# Editing a minibinder against a MerR family regulator

The target is a MerR family transcriptional regulator from Bacillota.

Target sequence: MLRSEIQKETGLTRKAIEYYEDKGLINPQKSENGYRDYSIKDLEILKKVSIFRKLGMSISDIYQCISSGGDSLSSVLRKKQHQLDLDEKRKVILEMIVKGESNELINEKVSLLEMEETI

Starting binder: NQHHLLQQLLKTIREMKKIIAKITALFKMIDRLFAEAIKLRQKGDKKGAKKVRKMIRKLLKKLKRLMKKLKKLQKKEKKQEKQYNHHHHHHHHQ

Computed backbone of the complex, before any changes:
């Protein structure tokens, strides 16, 4: 596949595709004409990259996830879900403090949250 | 007041969690369909592969809409967090 076809399928810019090529996430072959020939595997990787970036992952985190071979979507999105779950619980505790809930109830919730944060 | 600001934040966070769950389910489905389309092409089943690519395109459109909604919610959450922090700091300076 040509780079223009990859851009159309992924929505990635030329600059982004070149960046991931330079990092070694994809390895297109050069054709006899000197153009890059992107494989179906390269397209699959770049589609995952596009989604992960839109979820707020850094380029570094994406590179590590894909290059280690442990890049299942469920793994990445489960981390984000867990972060939001913890953020929700922190805000609930703040709301309890503002409402004047008992210190005993607040301390119980804080202890449970601290246990969850070690996972 | 701080209670109202925290309730707005909680509502936004809960909505973001729902959207991420939908995105997770869609991406799993798209991954399986990509693998199926590749297998069908290798078997020479061009009609089957074309059907699966059409399904992938439909799911990618839905995924794009959900990603746009998530981006709006992330901006909203950042704005609400700023308002909460600003309210908290002004409280201490008076």

Every structure here, like every gain, loss or tie, is computed rather than measured.

## Step 1: I23Y and T24R

Ile23 and Thr24 sit in the binder's first helix and have no assignable partners, because the starting design cannot be placed reliably on the target. The edits leave the prediction about level. Placement remains uncertain, and the starting design stays the running best.

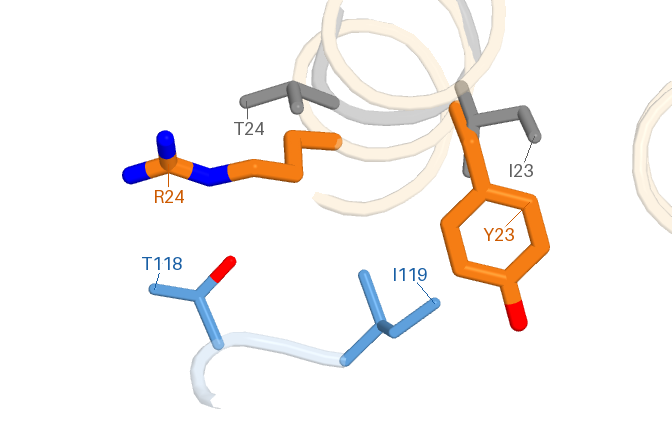
I23Y and T24R near target Thr118 and Ile119, with old side chains gray, new ones orange and target residues blue. Only one of the repeated predictions is pictured each time, with dashes for its possible hydrogen bonds; the text goes by what most predictions agree on, which may be fewer bonds.

## Step 2: I20L and D31F

Binder Ile20 and Asp31, also in helix 1, likewise have no defined contacts. Replacing them is predicted to stabilize the complex, and both edits are kept.

The binder now has a definite position. Its Leu20 rests against target Lys80, Gln81 and Leu84, while its Phe31 meets target Phe52, Cys65, Gly69 and Gly70. Leucine's shape, the exchange of a charge for an aromatic ring, or both may help seat the helix.

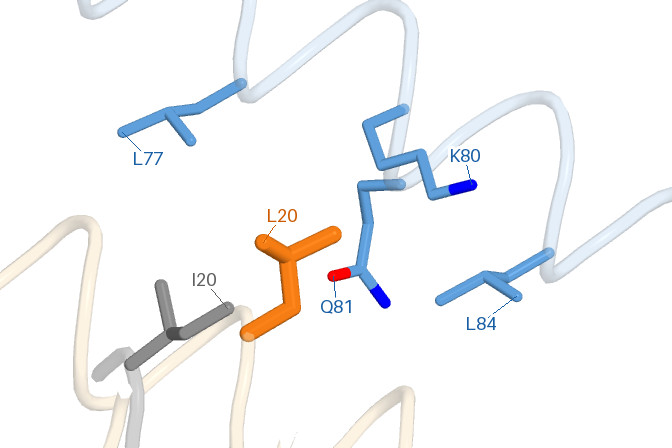
I20L beside target Leu77, Lys80, Gln81 and Leu84.

## Step 3: Q7N and L10N

Early in helix 1, Gln7 hydrogen-bonds to target Glu95, and Leu10 lies against target Glu88, Lys91 and Val92. The variant comes out far behind in the prediction and is dropped. It no longer docks reliably. Asparagine may be too short to replace glutamine and too polar to replace leucine, and it also favors helices less than either.

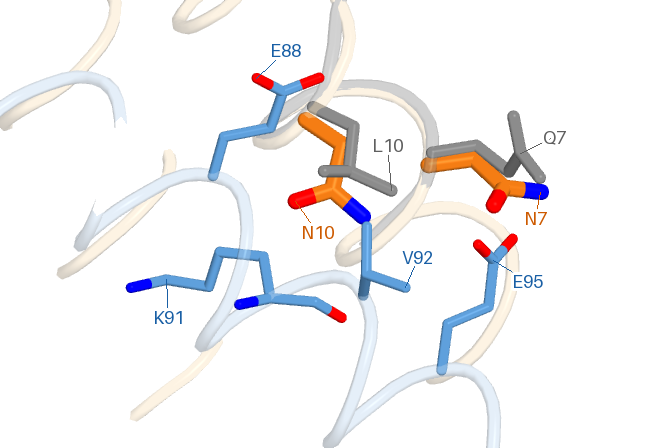
Q7N and L10N overlaid on the earlier pose, with target Glu88, Lys91, Val92 and Glu95.

## Step 4: F27V and E77R

Binder Phe27 touches target Phe52, Met57 and Leu73, while Glu77, in the binder's second helix, has no lasting partner. This pair comes out ahead in the prediction and joins the running best.

Val27 keeps the contact with target Leu73, and Arg77 forms a salt bridge with target Asp87, despite the like charge of target Lys91 nearby. Binder Phe31 picks up target Lys48, Ile51 and Leu73. Both the new charge pair and the repacking could contribute.

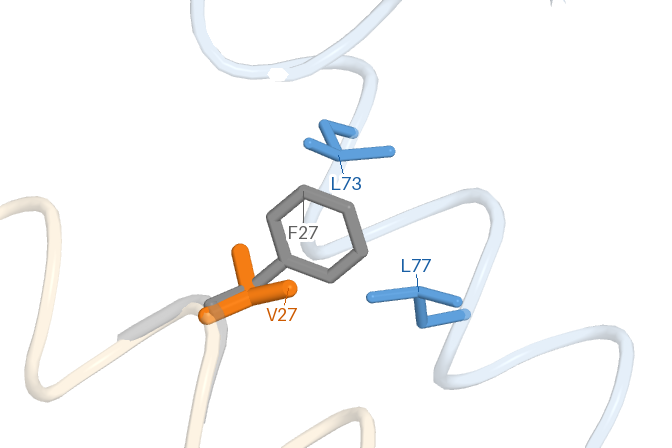
F27V with target Leu73 and Leu77.

## Step 5: L9I and M16Q

In helix 1, Leu9 contacts target Lys91 and Met16 contacts target Leu84. The edits are predicted to stabilize the complex and carry forward. Both new residues keep the same partners, so the cause may be indirect: binder Ile13 now reaches target Asp87, and binder Arg77 is no longer close to target Lys91.

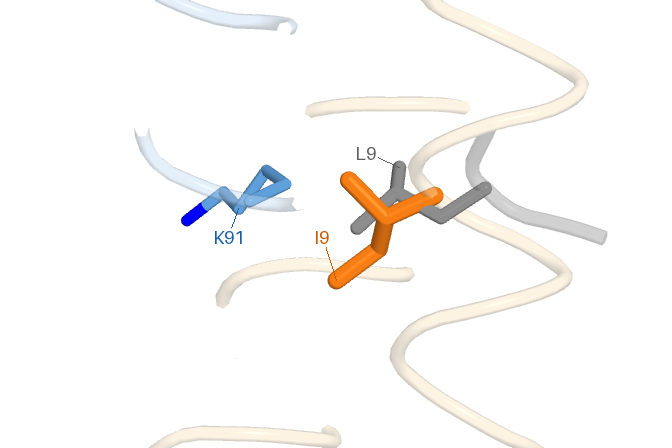
L9I next to target Lys91.

## Step 6: F34Y and L60S

Binder Phe34 grazes target Lys47, and Leu60 in helix 2 brushes target Ile51 and Lys54. The prediction hardly moves, so the running best stands. Tyr34 settles against Lys47, but Ser60 has no steady contact and binder Gln7 loses its hydrogen bond. These changes may cancel out.

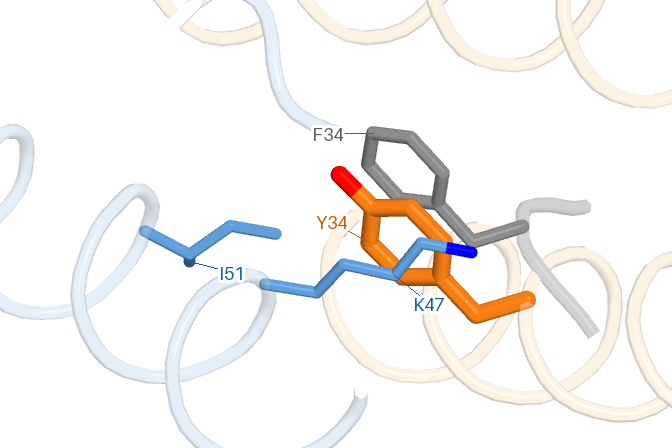
F34Y with target Lys47 and Ile51.

## Step 7: A21R and F34R

Binder Ala21 and Phe34 only skim target Gln81 and Lys47, respectively. Arginines here make no real difference to predicted stability and are not kept. Arg21 still only skims Gln81, and Arg34 finds no partner, suggesting that neither position contributes much in this pose.

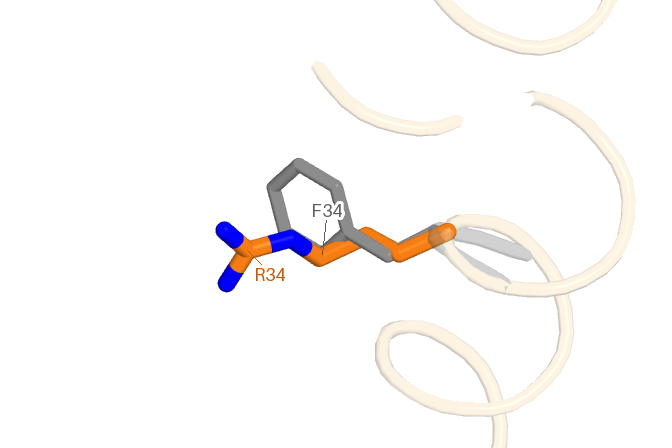
F34R, with no target residue close enough to draw.

## Step 8: R41E and K64D

Arg41 in helix 1 forms a salt bridge with target Glu9, while Lys64 in helix 2 makes no consistent contact. The result is a predicted tie, leaving the running best unchanged. Glu41 gives up its bridge as Asp64 gains one with target Lys54, plausibly an even trade.

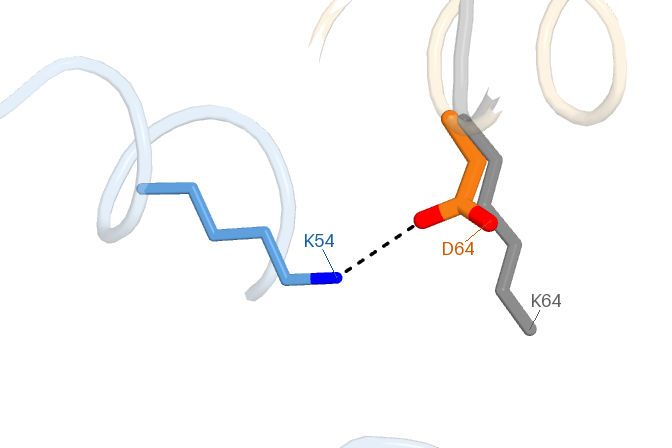
K64D beside target Lys54.

## Step 9: F31Y and R41Y

Binder Phe31 nestles among target Lys48, Ile51, Phe52 and Leu73, and binder Arg41 pairs with target Glu9. The variant finishes about level in the prediction and is set aside. Tyr31 retains only Lys48 and Leu73, and Tyr41 disengages. Neighbors may compensate, as binder Arg57 takes over Glu9 and binder Ile38 meets target Glu44.

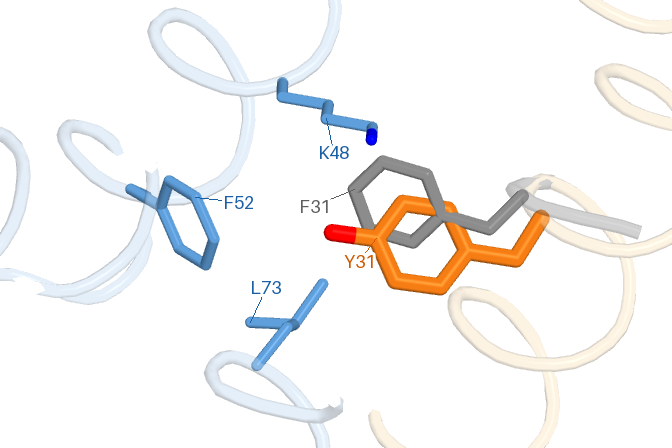
F31Y with target Lys48, Phe52 and Leu73.

## Step 10: M67V and E81K

In helix 2, Met67 has no steady partner and Glu81 forms a salt bridge with target Lys91. Predicted stability is essentially unchanged, and neither edit is kept. Val67 gains packing against target Lys54 and Leu55, perhaps offsetting the bridge lost through the charge reversal at position 81.

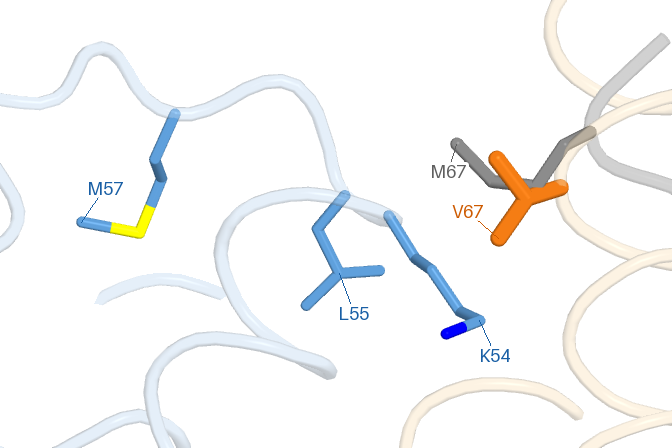
M67V near target Lys54, Leu55 and Met57.

## Step 11: K64D and Q74E

Neither Lys64 nor Gln74, both in helix 2, consistently touches the target. Making them acidic is predicted to stabilize the complex, giving a new running best.

Asp64 again pairs with target Lys54, while Glu74 has no steady partner in this model. Unlike in step 8, binder Arg41 is still present, and it adds a bridge to target Glu5. The gain may come from adding a charge pair without sacrificing another, though Glu74 could also matter.

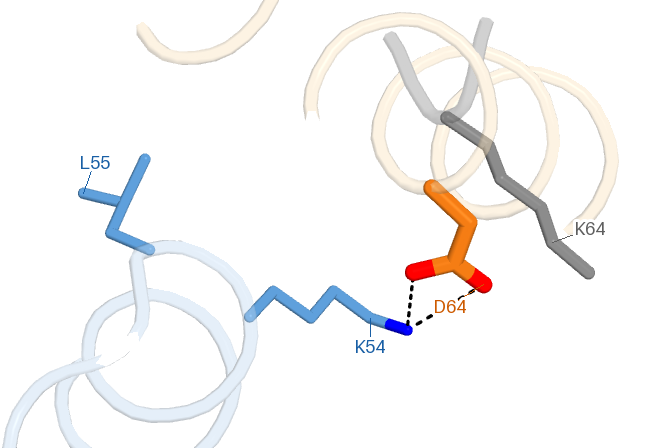
K64D with target Lys54 and Leu55.

## Step 12: I23A and L63Y

Binder Ile23 lightly touches target Leu55 and Leu77, and Leu63 in helix 2 leans on target Lys54. The pair is predicted to destabilize the complex greatly and is rejected.

Tyr63 actually gains contacts, lying against target Ile51 and Lys54 and hydrogen-bonding to the Ile51 backbone. Ala23 loses touch, however, and the bridge to target Glu5 disappears. A cavity left by alanine or crowding by tyrosine might be responsible, but the contacts alone do not explain so large a drop.

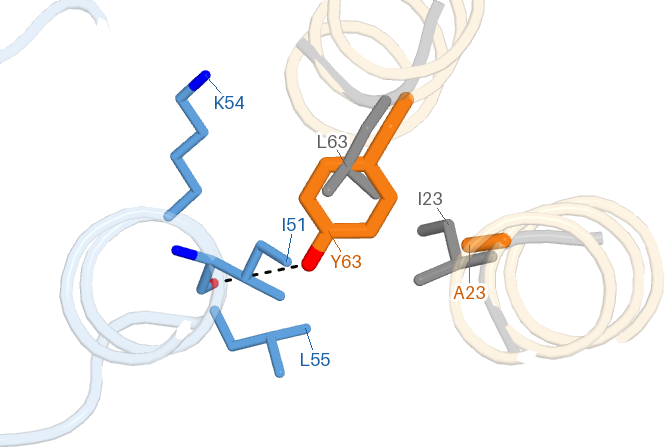
L63Y and I23A with target Ile51, Lys54 and Leu55.

## Step 13: F31D and M67L

Binder Phe31 contacts target Lys47, Lys48, Ile51 and Leu73, and binder Met67 by now rests on target Lys54 and Leu55. The prediction is about even, so the running best holds.

Leu67 keeps methionine's partners, while Asp31 loses all of the ring's. Fresh packing by binder Phe34, Leu60 and Leu63 may make up the difference. Even a well-connected residue can be replaceable.

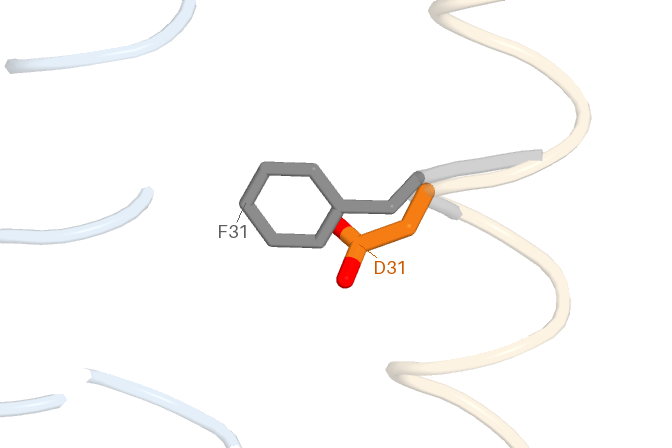
F31D, with no target residue within drawing range.

## Step 14: L10Y and L20E

Binder Leu10 sits against target Glu88, Lys91 and Val92, and binder Leu20 against target Lys80, Gln81 and Leu84. This variant comes out far behind in the prediction, and both leucines stay.

The binder shifts, with Tyr10 losing Lys91 and Glu20 losing Gln81, although Glu20 gains a salt bridge to Lys80. Binder Leu6 and Thr24 also shed contacts. The charge pair apparently cannot repay the disturbed packing along helix 1.

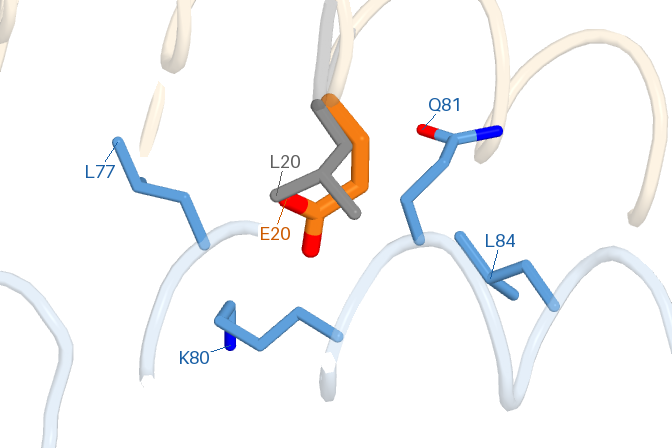
L20E among target Leu77, Lys80, Gln81 and Leu84.

## Step 15: R41E and R53L

Binder Arg41 bridges to target Glu5 and Glu9, while Arg53 in helix 2 touches target Lys8 and also pairs with Glu9. The edited design comes out ahead in the prediction and becomes the running best.

Those bridges vanish, and both new residues lie against target Ile40. Binder Phe34 now reaches target Ile40 and Leu43 as well. Covering this hydrophobic patch may be worth more than the lost charge pairs.

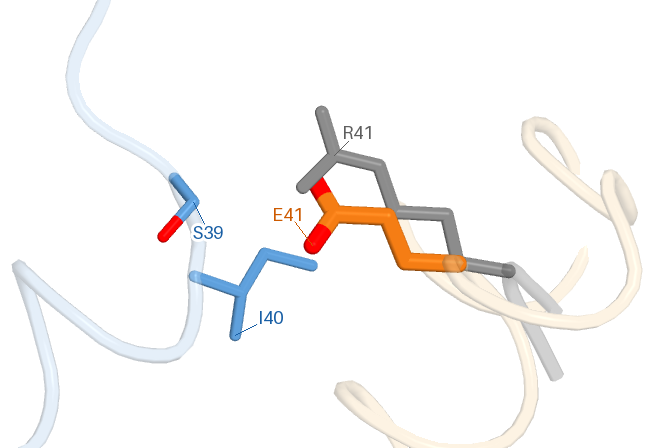
R41E beside target Ser39 and Ile40.

## Step 16: H3R and H4Q

Near the binder's N-terminus, His3 hydrogen-bonds to target Glu95 and touches target Lys99, while His4 has no regular partner. The predicted effect is neutral, and the histidines remain. Arg3 loses the hydrogen bond and sits against the like-charged Lys99, and Gln4 stays unengaged. This end of the helix seems tolerant.

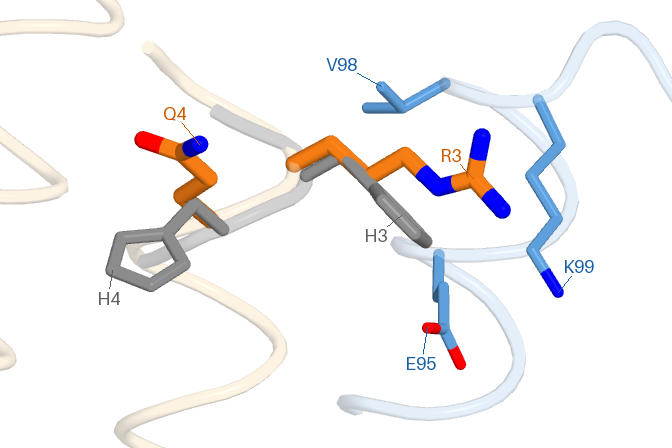
H3R and H4Q near target Glu95, Val98 and Lys99.

## Step 17: F34S and R57Y

Binder Phe34 now covers target Ile40, Leu43, Glu44 and Lys47, and Arg57 in helix 2 bridges to target Glu9. Together the edits are predicted to destabilize the complex severely, so they are discarded.

Ser34 reaches only Glu44, Tyr57 touches Glu9 without a salt bridge, and binder Phe31 loses target Lys47 and Ile51. The ring at 34, dispensable in step 7, may have become important since, though the lost bridge could share the blame.

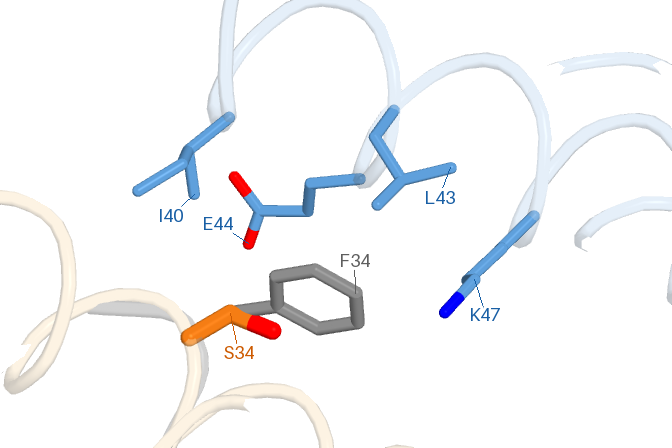
F34S with target Ile40, Leu43, Glu44 and Lys47.

## Step 18: F34Y and M67I

Binder Phe34 starts on the same patch, and binder Met67 on target Lys54 and Leu55. The prediction shows little change, and the edits are not adopted. Tyr34 keeps all its partners except target Ile40, while Ile67 holds only Lys54, whose backbone gains a hydrogen bond from binder Lys71. Retaining a ring at 34 probably preserves most of the packing.

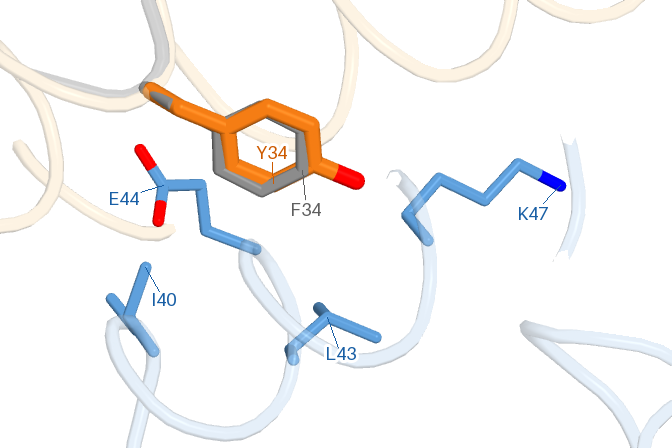
F34Y with target Ile40, Leu43, Glu44 and Lys47.

## The overall best design

The design from step 15 comes out far ahead of the start in the prediction, with a confidently modelled interface. It carries L9I, M16Q, I20L, F27V, D31F, R41E, R53L, K64D, Q74E and E77R.

Final binder: NQHHLLQQILKTIREQKKILAKITALVKMIFRLFAEAIKLEQKGDKKGAKKVLKMIRKLLKKLDRLMKKLKKLEKKRKKQEKQYNHHHHHHHHQ

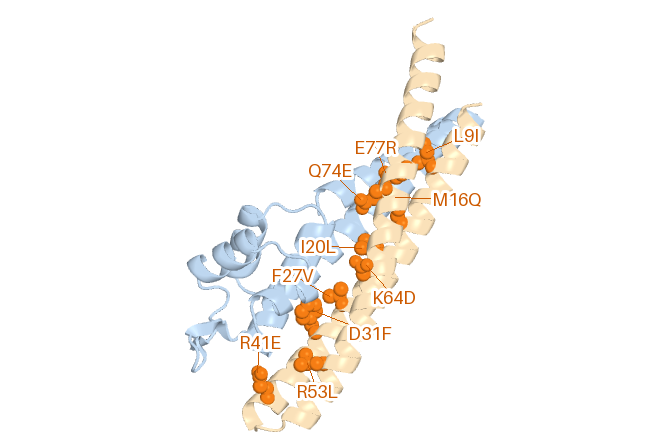
The final complex, with the target pale blue, the binder pale orange and side chains that differ from the start as orange spheres.

## What this target wants from a binder

The predictions favor a long, mostly nonpolar stripe on binder helix 1. Leucine at 10 fits against target Glu88, Lys91 and Val92, and leucine at 20 against target Lys80, Gln81 and Leu84, where the carbon stems of charged residues can also provide packing surface. Valine at 27 suffices for target Leu73 and Leu77. Farther along, the models favor an aromatic ring at 34 over target Leu43, with nonpolar cover for target Ile40 from binder positions 34, 38 and 53. Binder Phe31 is well packed but appears replaceable.

Around that stripe, the best model matches charges. Binder Arg14, Lys17, Arg57 and Arg77 meet target Glu88, Asp85, Glu9 and Asp87, respectively. Binder Asp64, Glu74 and Glu81 end up paired with target Lys54, Lys80 and Lys91, and binder Gln7 hydrogen-bonds to target Glu95.

The predictions disfavor asparagines at binder positions 7 and 10, tyrosine at 10 with glutamate at 20, alanine at 23 with tyrosine at 63, and serine at 34 with tyrosine at 57. These were tested as pairs, so no single edit takes the blame. Each pair, however, makes a nonpolar residue of helix 1 smaller or more polar, which suggests preserving that packing before adding salt bridges or hydrogen bonds.